# Designing a minibinder against a Myxococcota CBS domain protein

The target is a CBS domain-containing protein from Myxococcota.

Target sequence: MTLSPHTIGSDQKLTLAHKMMREYHLRHLPVLRAGELVGVLSERDLFFLESVAGVDVDIDAVSEAMTADVYTAHPEDYVRDVARVMSLRRYGCAVVMEDSRLLGIFTATDALRYLAEALV

Starting binder sequence: SEELREELERALEEMEALVKRRGDEAVAPEAEAIIKAIMSEEFDDETIEEALEMAREAIARLKRQ

A model of the two together, with the target as the first chain:
Amino acid sequence: MTLSPHTIGSDQKLTLAHKMMREYHLRHLPVLRAGELVGVLSERDLFFLESVAGVDVDIDAVSEAMTADVYTAHPEDYVRDVARVMSLRRYGCAVVMEDSRLLGIFTATDALRYLAEALV
Amino acid sequence: SEELREELERALEEMEALVKRRGDEAVAPEAEAIIKAIMSEEFDDETIEEALEMAREAIARLKRQ
Repeated sequence: MTLSPHTIGSDQKLTLAHKMMREYHLRHLPVLRAGELVGVLSERDLFFLESVAGVDVDIDAVSEAMTADVYTAHPEDYVRDVARVMSLRRYGCAVVMEDSRLLGIFTATDALRYLAEALV
Repeated sequence: SEELREELERALEEMEALVKRRGDEAVAPEAEAIIKAIMSEEFDDETIEEALEMAREAIARLKRQ
């Protein structure tokens, strides 16, 4: 799990998302509006939207590319259950929340790392 | 690349088979779920290489046991 992840605002521009993903080597950004989690922007979503005619990353907002169907998990959830939901629903990550507080992001590679460590 | 992705898929399948062969009923479902989650995503080559390293290390550990 990546603690205290970078986030982006839904009204911010796609070009900022690009800069953040490149600078911090991120594949997912939780999207906030007025401090509330409203979506997740993935690198795949960003590239897909940019292939569409008429998109201008300096003008178009993060909300245009984000996925509003956010999978949230609790820090006490079992990795197996989180990974199963991610697989079944094809989520690329789970946003870890506790009492409306965003604690981190959990990805499929984080799950693989957990499994590899547990096999020892 | 498609070649790296296929290599990762093969490594993850081998890891899962080894976990199942050990008969650990708690770990085998976790391995299956995690492998499915990874295979549902597209990764760049750097991420694939990282995942492949983790899978190969796990395979080596499973074979030593």

All structures and binding effects here are computed predictions, not measurements.

## The binder's second and third helices

In what direction, if any, would p.Ala58Gly move binding to the target? In neither; predicted binding stays put. Ala58, in helix 3, rests on the target's Ala116, whereas glycine only grazes the target's Leu119. That methyl group seems dispensable, and the starting design remains the incumbent.

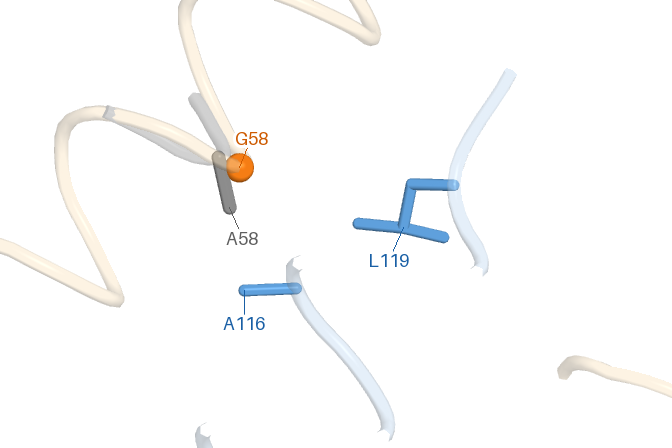
The p.Ala58Gly site with target Ala116 and Leu119, showing the old side chain in gray, the new in orange and target residues in blue. These views use one predicted model apiece and draw its polar contacts as dashes; the text goes by what most predictions agree on, which may be fewer bonds.

What is the net effect on binding when the incumbent acquires p.Ala37Leu? A large predicted loss. Ala37, in helix 2, sits against the target's Ser87, but the leucine candidate cannot be placed on the target with confidence. The larger side chain may be hard to accommodate in this particular design, though without a reliable structure that is a guess.

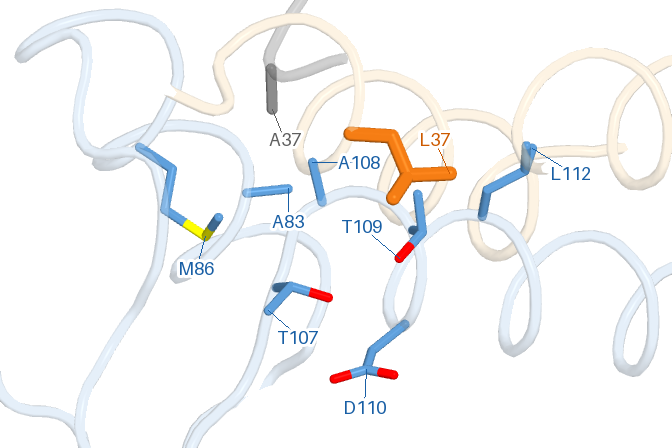
The p.Ala37Leu candidate laid onto the earlier design's pose, near target Ala83, Met86, Ala108 and Leu112.

Does p.Pro29Glu make this a better binder? Yes, the prediction says it does. Pro29, early in helix 2, only brushes the target's Arg80, and glutamate has no lasting contact either, although the binder's Ala33 now meets Arg80 and its Ile38 meets target Thr109. A negative charge near target Arg80 and Arg84 may help from a distance. This candidate becomes the incumbent.

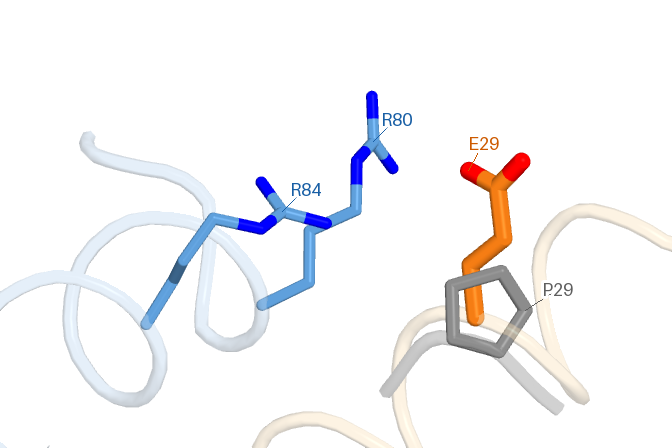
The p.Pro29Glu site with target Arg80 and Arg84.

True or false: p.Ala33Ser/p.Glu41Lys would outperform the incumbent. False; it is predicted to fall far short. Serine keeps alanine's contact with target Arg80 but trades Arg84 for Ala83. In the loop after helix 2, Glu41 skims target Tyr91, Gly92 and Ala108, while lysine settles against Gly92. Either the added polarity or the reversed charge could be responsible, and the pair is dropped.

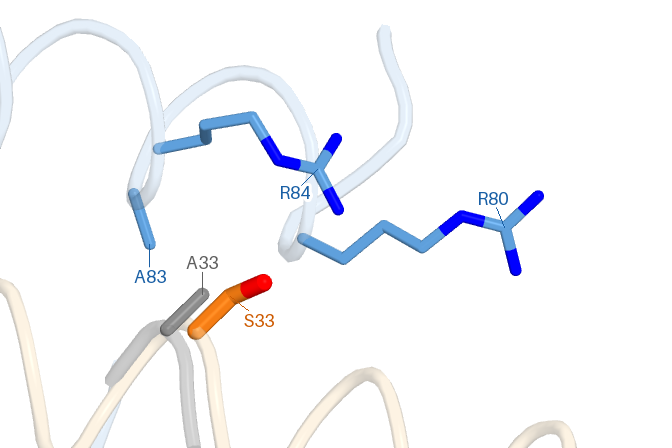
The p.Ala33Ser site with target Arg80, Ala83 and Arg84.

## The binder's C-terminal end

Would p.Leu62Phe bind the target less well than the incumbent? Yes, less well, according to the model. Both side chains lie against target Leu119 from helix 3, but with phenylalanine the binder's Gln65 loses its hold on target Val120. Despite new contacts elsewhere, the bulkier ring may unsettle this end of the interface. Leucine stays.

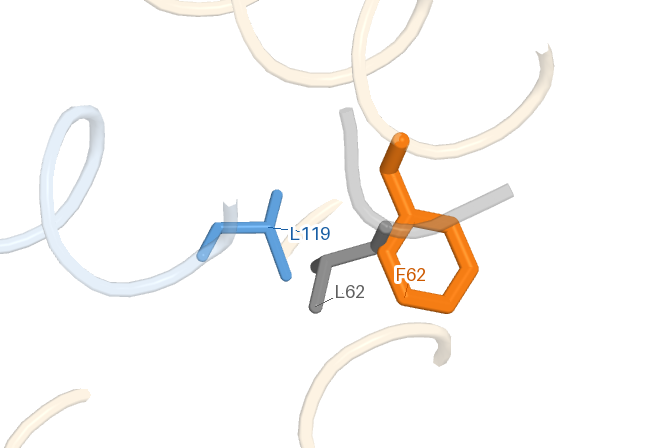
The p.Leu62Phe site with target Leu119.

Should p.Arg61Lys be considered a downgrade? No, it is computed to be a lateral move. Arg61, in helix 3, donates a hydrogen bond to the backbone of target Ala116; lysine leans on target Val120 instead, and the binder's Gln65 lets go of that valine. The arginine's bond appears replaceable, but the incumbent stands.

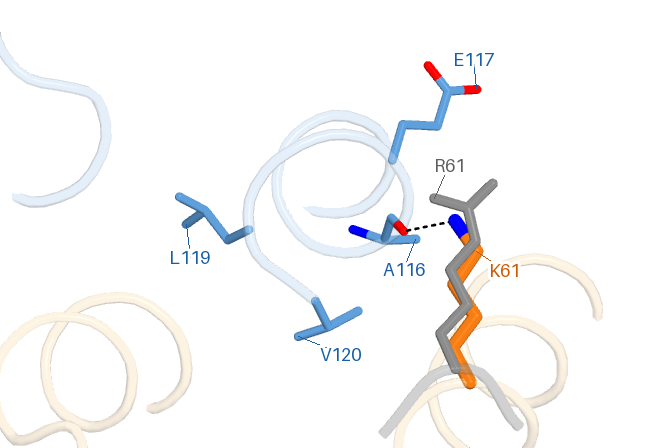
The p.Arg61Lys site with target Ala116, Glu117, Leu119 and Val120.

Which way, if at all, would p.Gln65Trp shift binding? Downward, in the prediction. The binder's terminal Gln65 touches target Val120 and hydrogen-bonds to its backbone, while tryptophan finds no stable partner. A large ring left loose on a flexible tail probably offers nothing in exchange, so glutamine is kept.

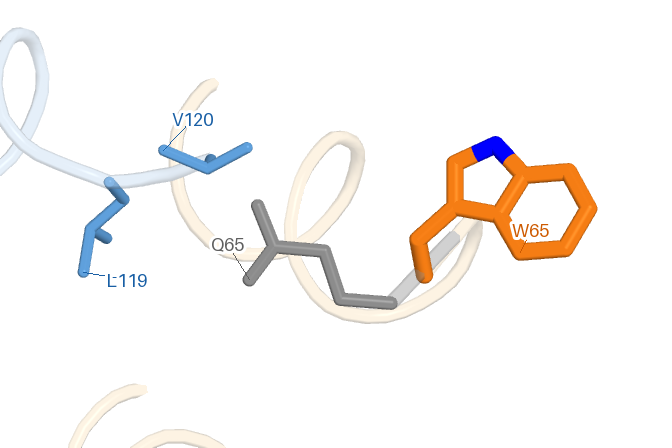
The p.Gln65Trp site with target Leu119 and Val120.

What does p.Arg61Trp do to binding on balance? It has no net predicted effect. Tryptophan gives up the hydrogen bond to target Ala116 and covers target Leu119 and Val120, while the binder's Met15 and Ala58 lose contacts. Gains and losses seem to cancel, and the incumbent is unchanged.

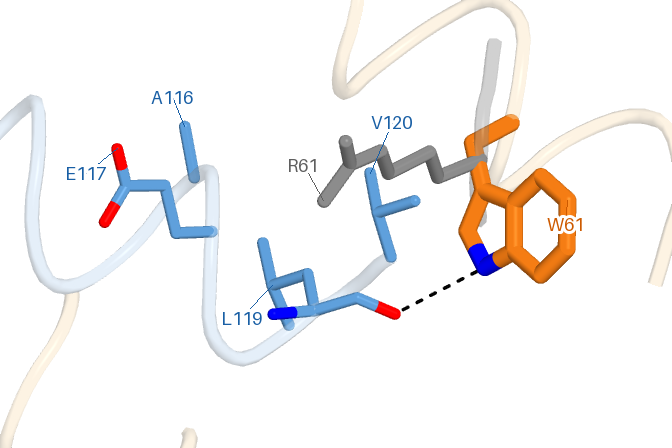
The p.Arg61Trp site with target Ala116, Glu117, Leu119 and Val120.

## Across the three-helix face

Does p.Ala37Lys improve the binder? No, it gives a worse one in the model. In the incumbent, Ala37 touches target Ala83. Lysine stretches along target Met86 and Ser87 to hydrogen-bond with the backbone of Tyr91, but the binder's Ala33 and Ile34 lose target Arg80 and Val79, respectively. A positive charge may sit poorly on this arginine-rich surface, and alanine stays.

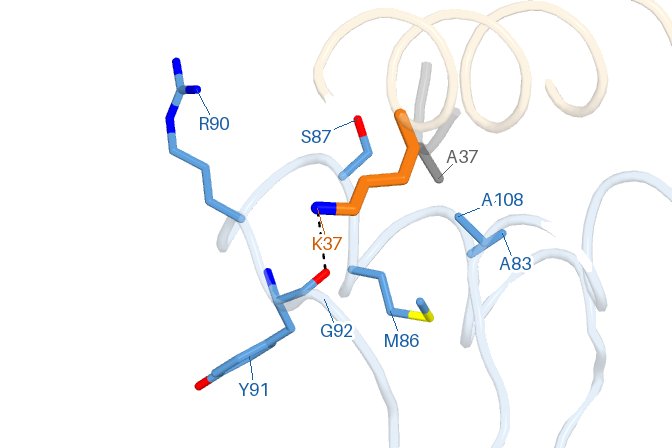
The p.Ala37Lys site with target Ala83, Met86, Ser87 and Tyr91.

True or false: p.Leu12Ile would beat the incumbent. False; it is expected to do far worse. Leu12 reaches from helix 1 to target Leu112, and isoleucine fails to hold that contact. The binder's Leu62 and Gln65 also lose their partners. Isoleucine branches closer to the backbone, so shape probably matters here as well as hydrophobicity. Leucine is retained.

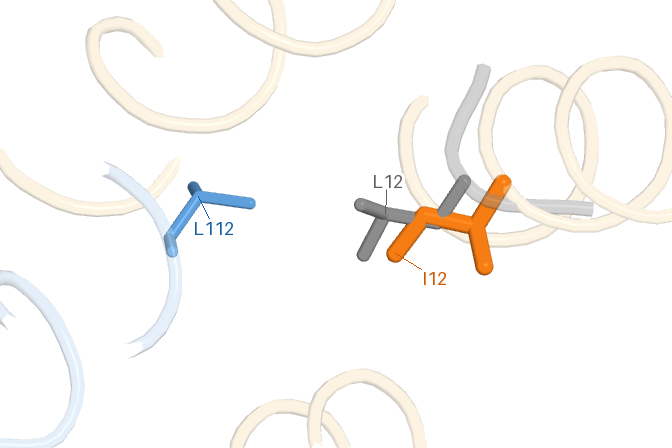
The p.Leu12Ile site with target Leu112.

Would p.Val27Gln weaken binding relative to the incumbent? No, it is predicted to bind better. At the start of helix 2, Val27 scarcely reaches target Leu115 and Leu119. Glutamine lies properly against Leu119, and the binder's Ala31 regains contact with Leu115. Its extra length plausibly closes the gap while its amide tolerates water. The new incumbent carries Gln27 and Glu29.

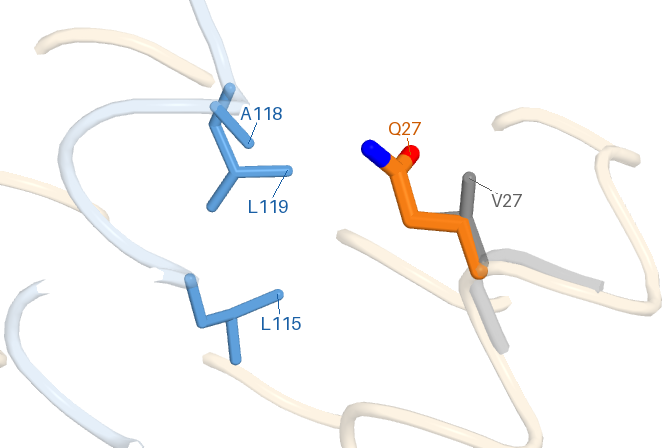
The p.Val27Gln site with target Leu115, Ala118 and Leu119.

Is p.Lys20Arg a step down from the incumbent? No, the model makes it a step sideways. Neither side chain engages the target from this spot in helix 1, and the charge is conserved, which likely explains the tie. Lysine stays.

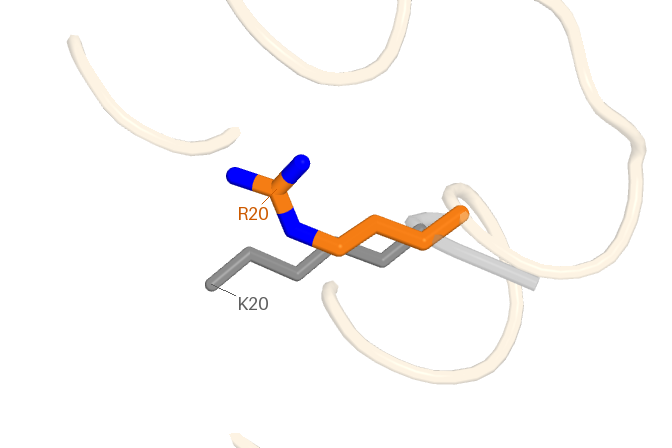
The p.Lys20Arg site, with no target residue close enough to be drawn.

In what direction would p.Ala51Leu move binding, if any? None; the computed result is about level. Ala51, in helix 3, hardly touches target Leu112, while leucine meets both Thr109 and Leu112. However, the binder's Ile38 loses target Ala108 and its Ala58 loses Ala116, so the added bulk may merely redistribute the packing. The mutation is not kept.

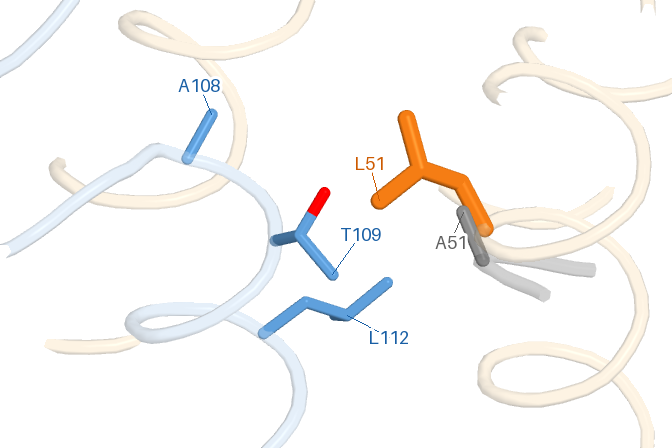
The p.Ala51Leu site with target Ala108, Thr109 and Leu112.

## Helix 2 and its surroundings

What is the net effect of p.Glu30Leu on binding? A large loss is predicted. Glu30 lies against target Arg80 and Tyr114. Leucine keeps both and adds Val79 and Leu115, yet the binder's Ile34 and Ala31 lose those same two residues. Leucine may be displacing its neighbors, and it also removes a negative charge beside Arg80. Glutamate remains.

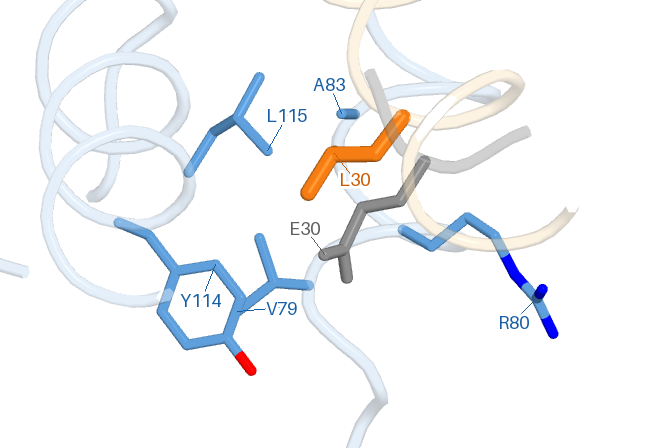
The p.Glu30Leu site with target Val79, Arg80, Tyr114 and Leu115.

Does p.Glu41Arg make for a better binder? No, a worse one by prediction. Where glutamate only grazes target Tyr91 and Gly92, arginine presses against both and hydrogen-bonds to the backbone of target Arg90. It also comes close to target Arg44, and repulsion may outweigh the new contacts. The earlier candidate with Lys41 is consistent with a penalty for positive charge here. Glu41 stays.

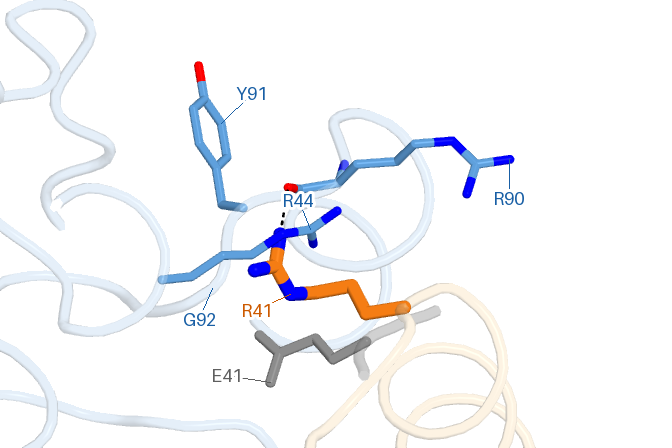
The p.Glu41Arg site with target Arg44, Arg90, Tyr91 and Gly92.

True or false: p.Gln27His/p.Ala51Phe would outdo the incumbent. False, it would underperform in the model. Histidine preserves glutamine's contact with target Leu119. Phenylalanine spreads over target Ala108, Thr109 and Leu112, far beyond alanine's reach, while the binder's Ile38 loses Ala108 and its Ala31 loses Leu115. Crowding is possible, but neither mutation can be blamed alone, and both are discarded.

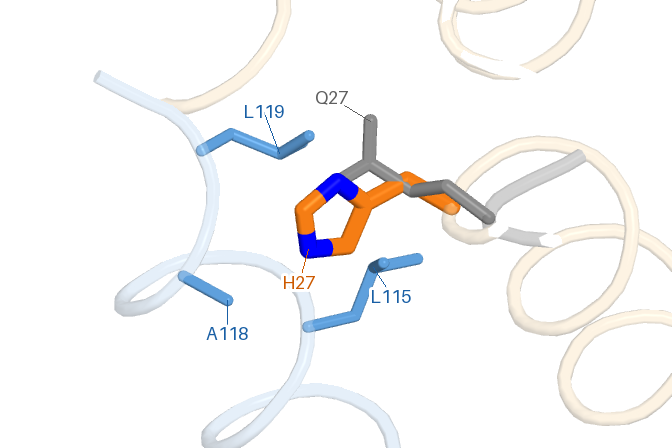
The p.Gln27His site with target Leu115, Ala118 and Leu119.

Would p.Ala37Leu/p.Arg61Ala bind less well than the incumbent? No, it is expected to bind better. Ala37 has only glancing contact with target Ala83, Ser87 and Ala108; leucine fits against all three and Met86 too. Ala61 exchanges arginine's hydrogen bond to target Ala116 for contact with Val120.

Leu37 fared very badly in the starting design, but it now accompanies Gln27, Glu29 and Ala61. Its value apparently depends on that setting, though the contacts do not reveal why, and neither new mutation can take sole credit. Both are carried forward.

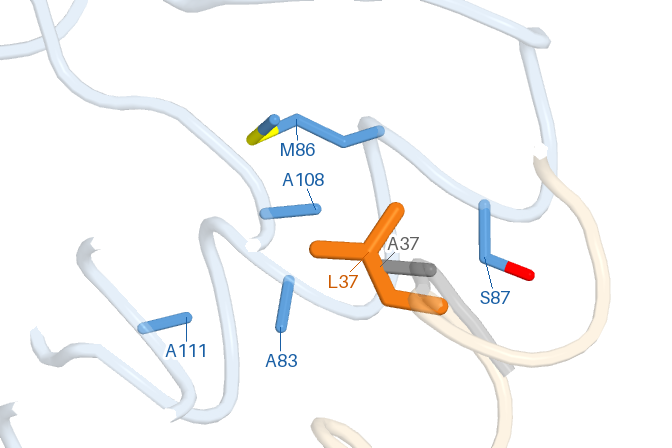
The p.Ala37Leu site with target Ala83, Met86, Ser87, Ala108 and Ala111.

## The whole interface

The best design overall is p.Val27Gln/p.Pro29Glu/p.Ala37Leu/p.Arg61Ala. It is predicted to bind far better than the start, with a confidently modelled interface in which Glu29 now forms a salt bridge with target Arg80.

Final binder sequence: SEELREELERALEEMEALVKRRGDEAQAEEAEAIIKLIMSEEFDDETIEEALEMAREAIAALKRQ

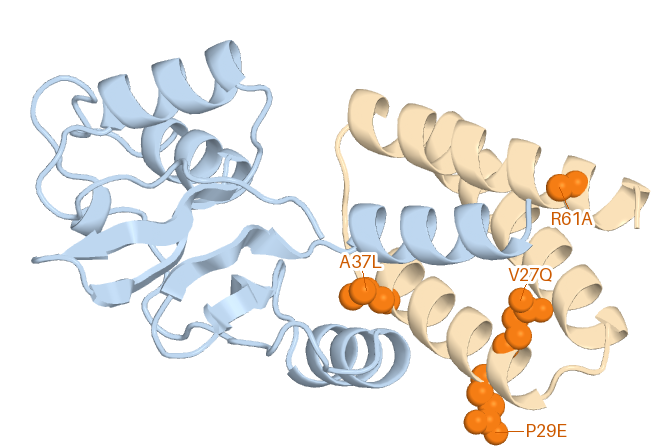
The final complex, with the target pale blue, the binder pale orange and side chains that differ from the start as orange spheres.

The predictions favor well-fitted nonpolar side chains along the target's C-terminal helix. Binder Leu12, Ile34, Ile38 and Met54 surround target Leu112, while Met15, Val19, Leu62 and the long, polar Gln27 meet target Leu119. Leucine suits binder positions 12 and 62 better than the alternatives tried. Leu37 fills the patch around target Ala83, Met86, Ser87 and Ala108, but is supported only alongside the other final mutations.

At the rim, the predictions favor acidic side chains facing the target's arginines: binder Glu29 and Glu30 by Arg80, Glu46 by Arg27 and Glu50 by Arg113, though the last two positions were never varied. Binder positions 20, 51, 58 and 61 show some tolerance. The changes to avoid are positive charge at binder positions 37 and 41, leucine in place of Glu30, and aromatic rings at 62 and 65. Added contacts deserve caution whenever they come at the expense of neighboring ones.